The surface this binder covers is a mostly greasy, proline-rich stretch of loops with a short helical face beside it. It belongs to an HNH endonuclease from an unclassified tailed bacteriophage (Caudoviricetes), a member of a family of DNA-cutting enzymes. The binder is a nanobody, a single antibody domain that reaches its target mainly through three loops, CDR1, CDR2 and CDR3. No laboratory measurement stands behind the structures or the outcomes described here; both are computed, and whether any of these designs really binds is unknown. Residues are numbered sequentially along each chain.

Target sequence: MDYKSKRWLCLRDAILRRDGYRCREASRYGRNEMATTVHHVYPVDDFPGWQWCRWNLIAVSQQAHNSFHDRTTGKLTERGLAWQRRVIPPLDSPPPF
Starting nanobody: QVQLVESGGGLVQAGGSLKVSCAASGRAVSLLDMAWFRQAPGKEREFVSGISRGGGTYYADSVKGRFTISRDNTKNTVSLQMDSLKPEDTAVYYCAALDLRLSRSEPPKYKYYWGQGTQVTVSS

Backbone model:
Amino acid sequence: MDYKSKRWLCLRDAILRRDGYRCREASRYGRNEMATTVHHVYPVDDFPGWQWCRWNLIAVSQQAHNSFHDRTTGKLTERGLAWQRRVIPPLDSPPPF
Amino acid sequence: QVQLVESGGGLVQAGGSLKVSCAASGRAVSLLDMAWFRQAPGKEREFVSGISRGGGTYYADSVKGRFTISRDNTKNTVSLQMDSLKPEDTAVYYCAALDLRLSRSEPPKYKYYWGQGTQVTVSS
Repeated sequence: MDYKSKRWLCLRDAILRRDGYRCREASRYGRNEMATTVHHVYPVDDFPGWQWCRWNLIAVSQQAHNSFHDRTTGKLTERGLAWQRRVIPPLDSPPPF
Repeated sequence: QVQLVESGGGLVQAGGSLKVSCAASGRAVSLLDMAWFRQAPGKEREFVSGISRGGGTYYADSVKGRFTISRDNTKNTVSLQMDSLKPEDTAVYYCAALDLRLSRSEPPKYKYYWGQGTQVTVSS
């Protein structure tokens, strides 16, 4: 994905507005942190066909976003994987390829 | 667990039609996200068409209006009807499936499956 593209920047802004510019991870703990980025619950590398799906995107703080990825392997941490239990791909989703 | 076997490839003249089919075993095709990919010599494998578990169909721009993907739950197959074929459509066509098993209590389990491919050759 080209994270500098107009398509992505428009989608990112839409997700931030949808989530009230509040970090959805922090909100789970009763904290009001500002969202500064958007996280793919199902990562693009494993699920490229879902990279543009709004249901796959949550607004998060940079701290929360960093906590979802293992710094050594790049794989999702337990915190990142927990979001996959909360976000179930809709039946009418495109193929993830 | 899931096995995919493509069939129906062959040689056809430009402007002709051909249907390739993918027989799945080990899992109902209604529970799979399925797609056709193709790979021409010296090129990267590319997406051609897909059908989601919910029945939605998807096409690469290069094949829209010429190719039609369909699913037959009784025969447990996914097929690609290819009309108005061009020499540029010459490739090995691969069937692919994602078996995604959703759960609210643990992370989704998933596995990708690929067939062995079937050759489609479109002559001038």

In the starting model, the target's loops supply F47, W50, I88, P89 and the tail segment P94 to F97, while its helix supplies L81 and Q84. The binder's CDR3 does most of the covering: L98 meets P96, L100 meets W50, L102 meets I88 and P89, P107 meets L81, P108 meets Q84, and Y110 meets F47. Y112 hydrogen-bonds to the backbone of D46 and touches F97. F97 also lies against A35 in CDR1, F37 in the framework and A96 in CDR3. D33 in CDR1 and Y58 in CDR2 complete the grip on the prolines.

Trial 1 is P107V, in CDR3, and it outperforms the starting design in silico, becoming the running best. V107 keeps the contact P107 had with the target's L81, while L102 nearby gives up I88. One hydrophobic side chain replaces another, and the contacts do not explain the gain.

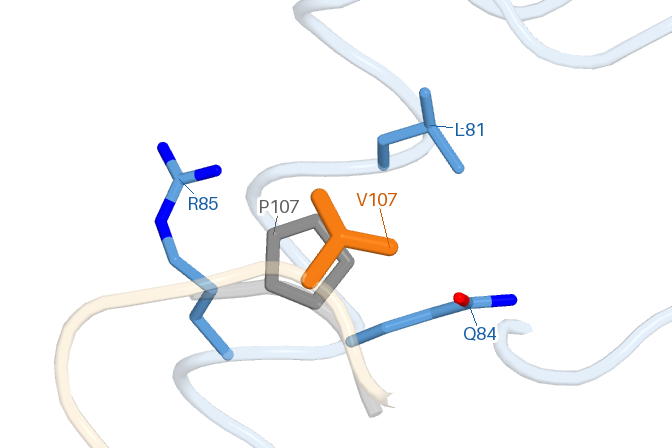
Close-up of P107V, with the old side chain gray, the new one orange, and the target's L81, Q84 and R85 blue. Throughout, dashed lines are the polar contacts of just the one model drawn; some don't hold up in repeat predictions, and the text doesn't count them.

Trial 2 is L100Q/L102I, two CDR3 changes, and it scores far below the running best, which stands. Before them, L100 lies on the target's W50 and L102 on P89; afterwards the model gives no placement to trust. Polar glutamine probably suits the W50 surface less well than leucine, but the pair cannot be separated.

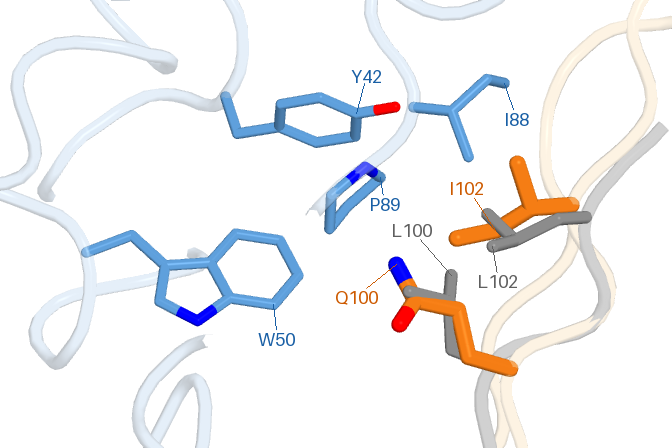
Close-up of L100Q and L102I beside the target's Y42, W50, I88 and P89.

Trial 3 is P108T, near the end of CDR3, and its predicted affinity falls below that of the running best, which is kept. P108 rests against the target's Y42 and Q84, and no reliable pose shows where T108 would go. Threonine is more polar than proline, which may weaken the contact with Y42.

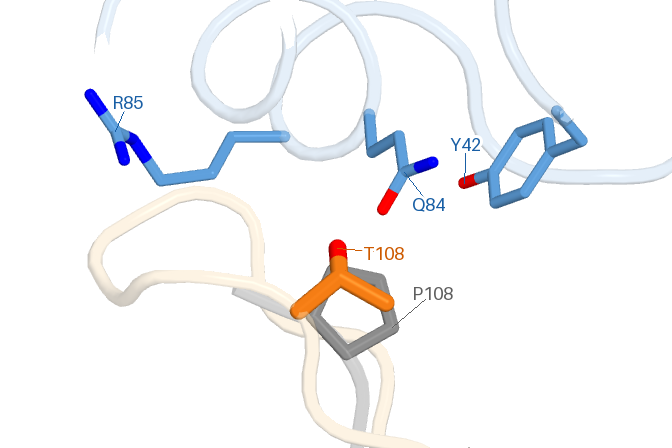
Close-up of P108T, with the target's Y42, Q84 and R85.

Trial 4 is S103T/Y110D, both in CDR3, and it underperforms the running best in silico, so nothing carries forward. Y110 had hydrogen-bonded to the target's D46 and covered F47; D110 holds no lasting contact. Position 103 merely trades a light touch on R85 for one on Q84. The whole pose shifts: R53 gains a hydrogen bond to the backbone of P89, but Y58 loses its bond to the backbone of D92. Losing the aromatic ring at 110 is a likely contributor, though the changes came together.

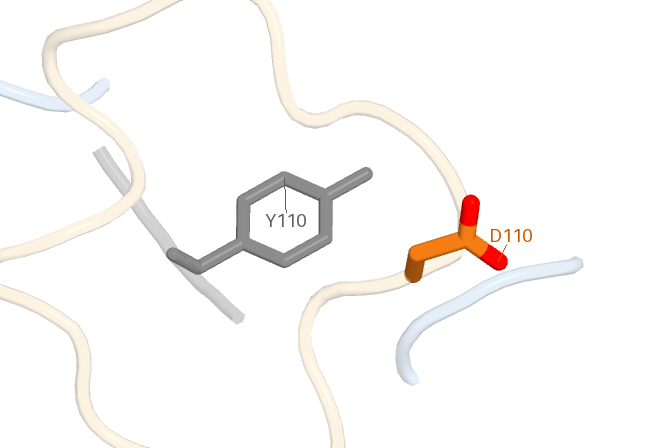
Close-up of Y110D, the old binder laid onto the new pose, where no target residue is close enough to be drawn.

Trial 5 is G50R/L98I, one change in CDR2 and one in CDR3, and it scores far below the running best, which remains. G50 only grazes the target's P95, whereas L98 covers F47, P96 and F97. Neither new residue has a dependable modelled position. A large charged side chain beside a proline may be poorly accommodated, but the two effects are not separable here.

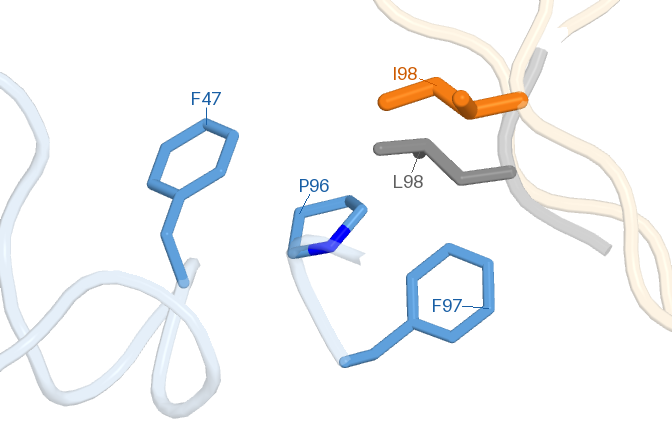
Close-up of L98I near the target's F47, P96 and F97.

Trial 6 is A35Y/I51D, in CDR1 and CDR2, and its predicted affinity falls a long way, leaving the running best in place. A35 sits against the target's F97, and I51 lightly meets P95. With both replaced, the interface is no longer modelled with confidence. Tyrosine is much larger than alanine and may crowd F97, though I51D could equally be to blame.

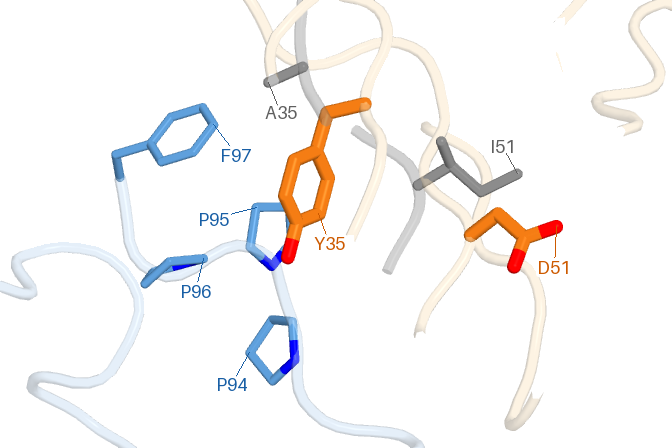
Close-up of A35Y and I51D around the target's P94, P95, P96 and F97.

Trial 7 is R53I, in CDR2, and it underperforms the running best in silico by a wide margin; the running best is unchanged. R53 makes only slight contact with the target's P89 and L91, and I53 has no well-defined place. Isoleucine might be expected to suit such greasy neighbors, so the contacts do not account for the size of the drop.

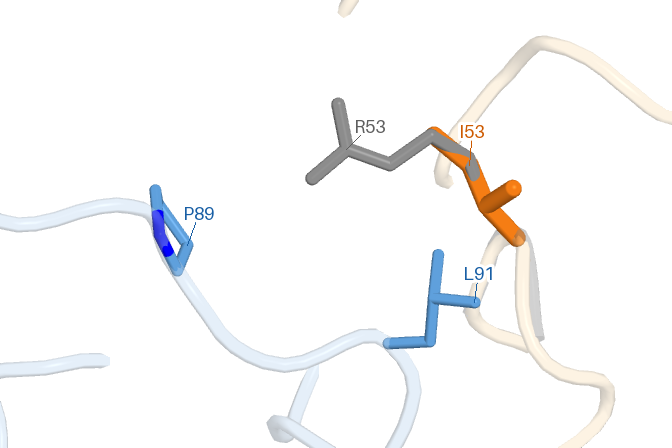
Close-up of R53I, laid onto the earlier design's pose, with the target's P89 and L91.

Trial 8 is A35D, in CDR1, and it scores far below the running best, which is retained. This change stands alone, so the loss belongs to position 35. Alanine's small, nonpolar side chain touches the target's F97; aspartate is larger and charged, probably a poor match for that ring. No firm pose emerges for it.

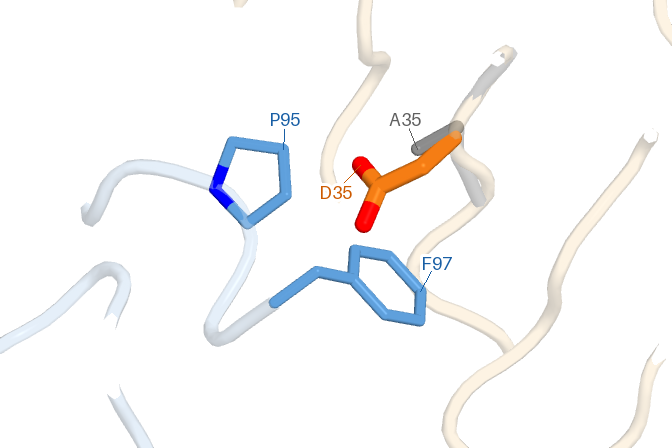
Close-up of A35D, laid onto the earlier design's pose, with the target's P95 and F97.

Trial 9 is Y110Q, in CDR3, and predicted affinity falls far below the running best, which carries on unchanged. Y110 both hydrogen-bonds to the target's D46 and lies over F47. Glutamine can still form hydrogen bonds but lacks the ring, which is the likelier loss; its position is not confidently modelled.

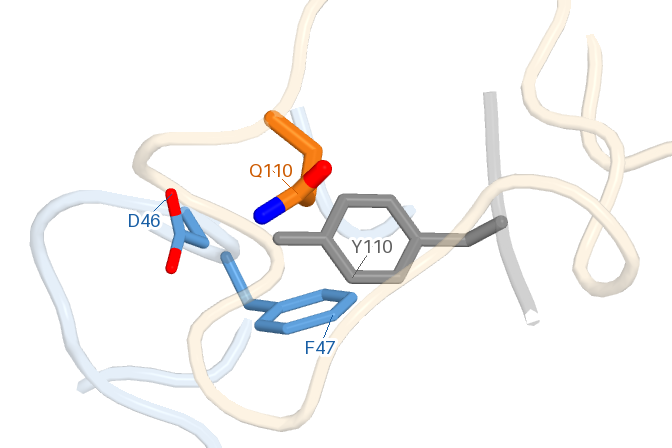
Close-up of Y110Q, laid onto the earlier design's pose, with the target's D46 and F47.

Trial 10 is E106L, in CDR3, and it scores below the running best, which stays. E106 lies at the edge of the target's R85, making only marginal contact. Leucine removes a negative charge close to a positive one, a plausible cost. The new side chain's whereabouts are uncertain.

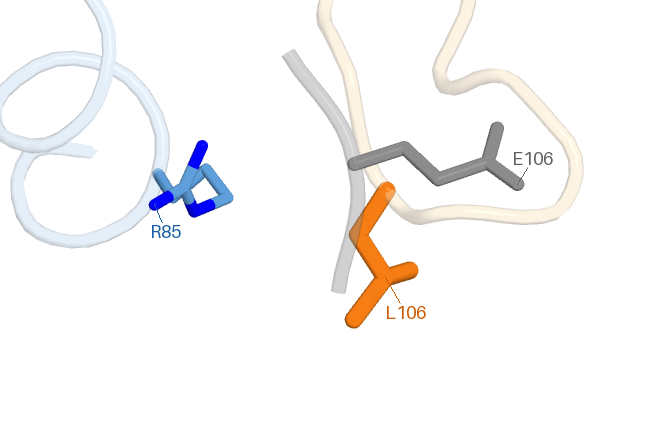
Close-up of E106L, laid onto the earlier design's pose, with the target's R85.

Trial 11 is A96N/R104Q, both in CDR3, and it underperforms the running best in silico, so neither change is kept. A96 sits on the target's F97, while R104 just reaches R85. The prediction settles on no clear arrangement for the replacements. Polar asparagine probably fits less well than alanine against F97, but R104Q may share the responsibility.

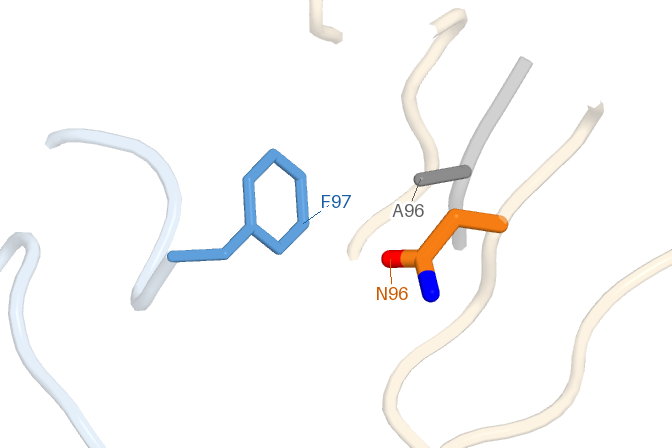
Close-up of A96N beside the target's F97.

Trial 12 is G50D, in CDR2, and its predicted affinity falls far below that of the running best, which holds. G50 has no side chain and sits at the margin of the target's P95. Aspartate adds both bulk and charge there, which this spot may not tolerate. The modelled pose cannot be relied on.

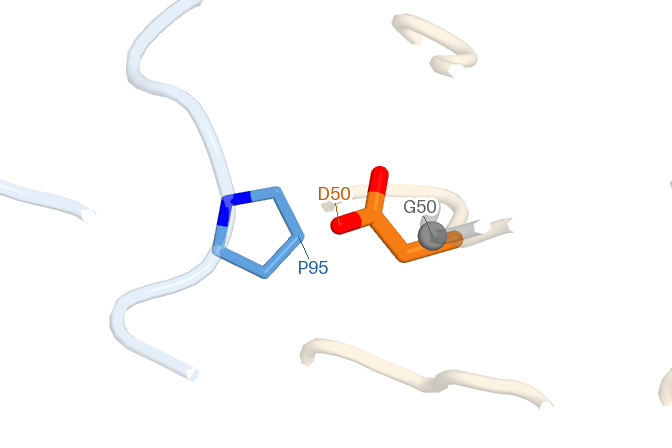
Close-up of G50D beside the target's P95.

Trial 13 is R53H, in CDR2, and it scores far below the running best, which is not replaced. The arginine's modest contacts with the target's P89 and L91 give way to a histidine without a convincing position. Histidine is shorter and less strongly charged, but the contacts again leave so large a fall unexplained.

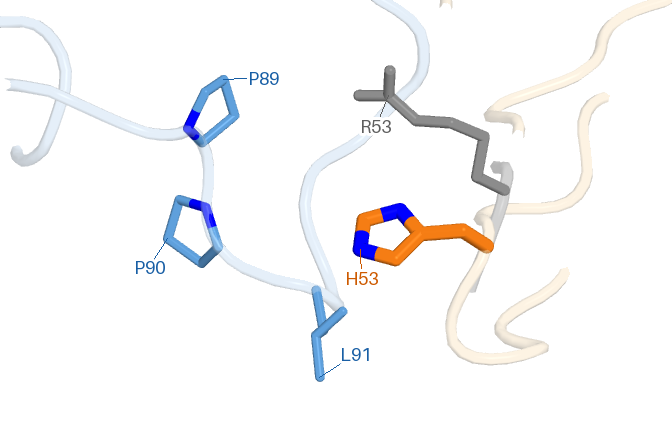
Close-up of R53H near the target's P89, P90 and L91.

Trial 14 is L100M/L102Q, both in CDR3, and it performs on a par with the running best in silico; the running best is kept. M100 holds the target's W50 and adds F47. Q102 gives up P89 but hydrogen-bonds to Y42 and to the backbone of Q84, and touches I88. Y58 loses S93. New polar contacts may offset lost greasy ones, though the pair hides each change's share.

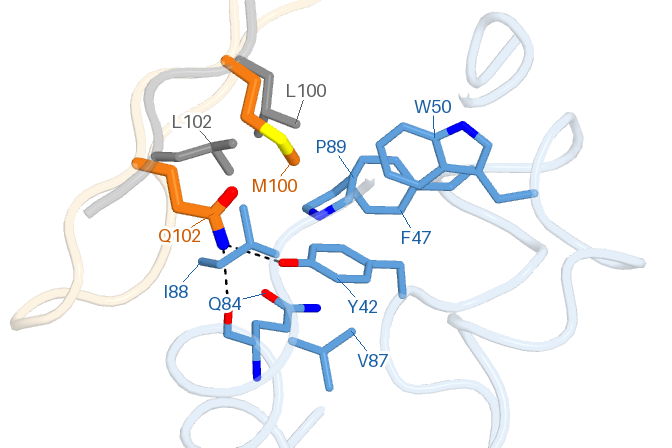
Close-up of L100M and L102Q among the target's Y42, F47, W50, Q84, V87, I88 and P89.

Trial 15 is L98P/Y110N, both in CDR3, and it underperforms the running best in silico by a wide margin, so the running best survives. L98 had covered the target's F47, P96 and F97, and Y110 had engaged D46 and F47. Neither replacement is placed with confidence. Asparagine lacks tyrosine's ring, a probable part of the loss, but L98P cannot be cleared.

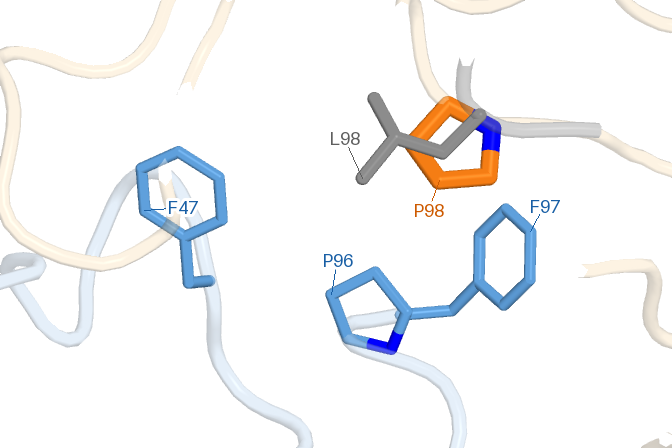
Close-up of L98P, laid onto the earlier design's pose, with the target's F47, P96 and F97.

Trial 16 is Y58V/L102S, in CDR2 and CDR3, and predicted affinity falls steeply, leaving the running best as it was. Y58 hydrogen-bonds to the backbone of the target's D92 and S93 and spreads over S93, P94 and P95; L102 covers P89. Valine cannot make a side-chain hydrogen bond, a likely cost, but serine also gives up greasy surface. No trustworthy pose remains.

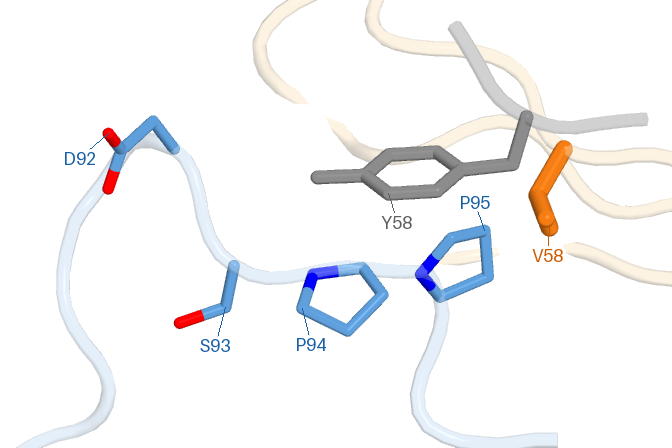
Close-up of Y58V near the target's D92, S93, P94 and P95.

Trial 17 is L98A, in CDR3, and it scores above the running best, replacing it. A98 lets go of the target's F47 but keeps P96 and F97. Elsewhere D33 gains P95 and Y112 gains P96. The smaller side chain may allow those neighbors a closer fit.

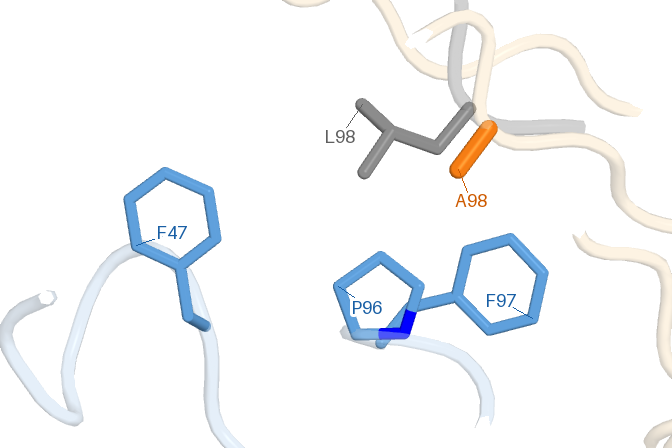
Close-up of L98A with the target's F47, P96 and F97.

Trial 18 is A28T/S105E, in CDR1 and CDR3, and its predicted affinity rises above that of the running best, so both changes carry forward. Residue 28 has no lasting target contact before or after. Position 105 still only skims the target's R85, but glutamate brings a negative charge towards that positive one, a plausible help. The gain cannot be assigned to either change alone.

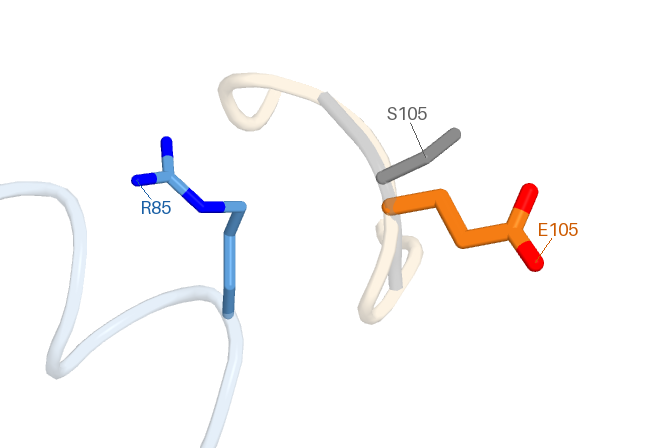
Close-up of S105E beside the target's R85.

Trial 19 is E106F, in CDR3, and it scores far below the running best, which is unchanged. F106 still only skirts the target's R85. Around it, V107 swaps L81 for R85, Y110 gains W50, and G54 forms a backbone-to-backbone hydrogen bond with L91, while L100 loses W50 and L102 loses P89. As with leucine here, the negative charge near R85 is gone, which may matter.

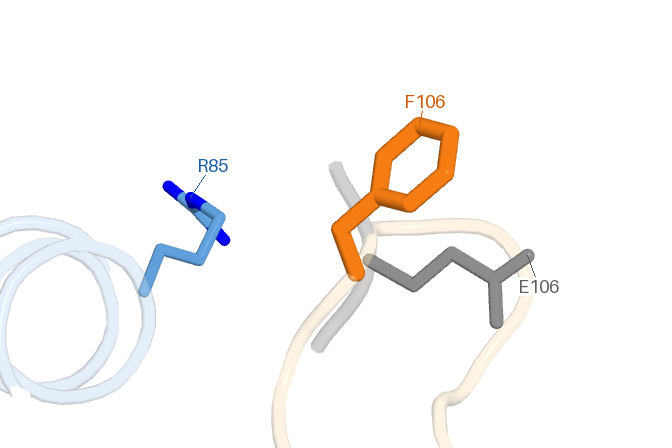
Close-up of E106F beside the target's R85.

The overall best is therefore the design from trial 18, carrying P107V, L98A, A28T and S105E. It is predicted to be far better than the starting design, with moderate confidence in its modelled interface.

Best design: QVQLVESGGGLVQAGGSLKVSCAASGRTVSLLDMAWFRQAPGKEREFVSGISRGGGTYYADSVKGRFTISRDNTKNTVSLQMDSLKPEDTAVYYCAAADLRLSREEVPKYKYYWGQGTQVTVSS

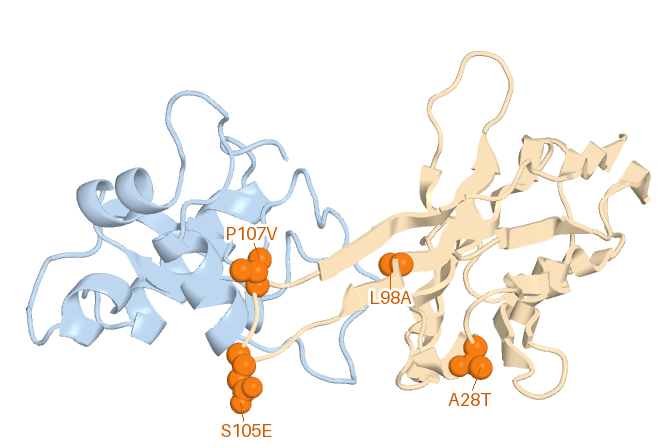
The whole final complex, with the target pale blue, the binder pale orange, and the side chains that differ from the start shown as orange spheres.

For this target, the predictions favor a greasy, close-fitting binder surface with a few well-placed polar groups. Around the target's F97, they favor small, nonpolar residues: alanine at 35, where aspartate alone is costly, and alanine at 98, which outscores leucine. Alanine at 96 looks suitable too, though its one replacement came with another change. At 110 they favor tyrosine, which pairs a ring for F47 with a hydrogen bond to D46; every substitute tried scores lower, and glutamine does so alone. Y58 appears valuable for its reach to the D92 backbone and the prolines, but was only tested alongside L102S.

At 107, valine is preferred to proline against L81, while at 108 proline is preferred to threonine. Positions 100 and 102 seem to want side chains that cover W50 and the P89 region; methionine and glutamine together match the two leucines, so some polarity may be tolerated at 102. Near R85, glutamate at 106 is favored over leucine or phenylalanine, and glutamate at 105 may help. Glycine at 50 and arginine at 53 are best left alone, the latter for reasons the contacts do not reveal. The main things to avoid are bulk or charge against F97 and P95, loss of the ring at 110, and loss of negative charge beside R85.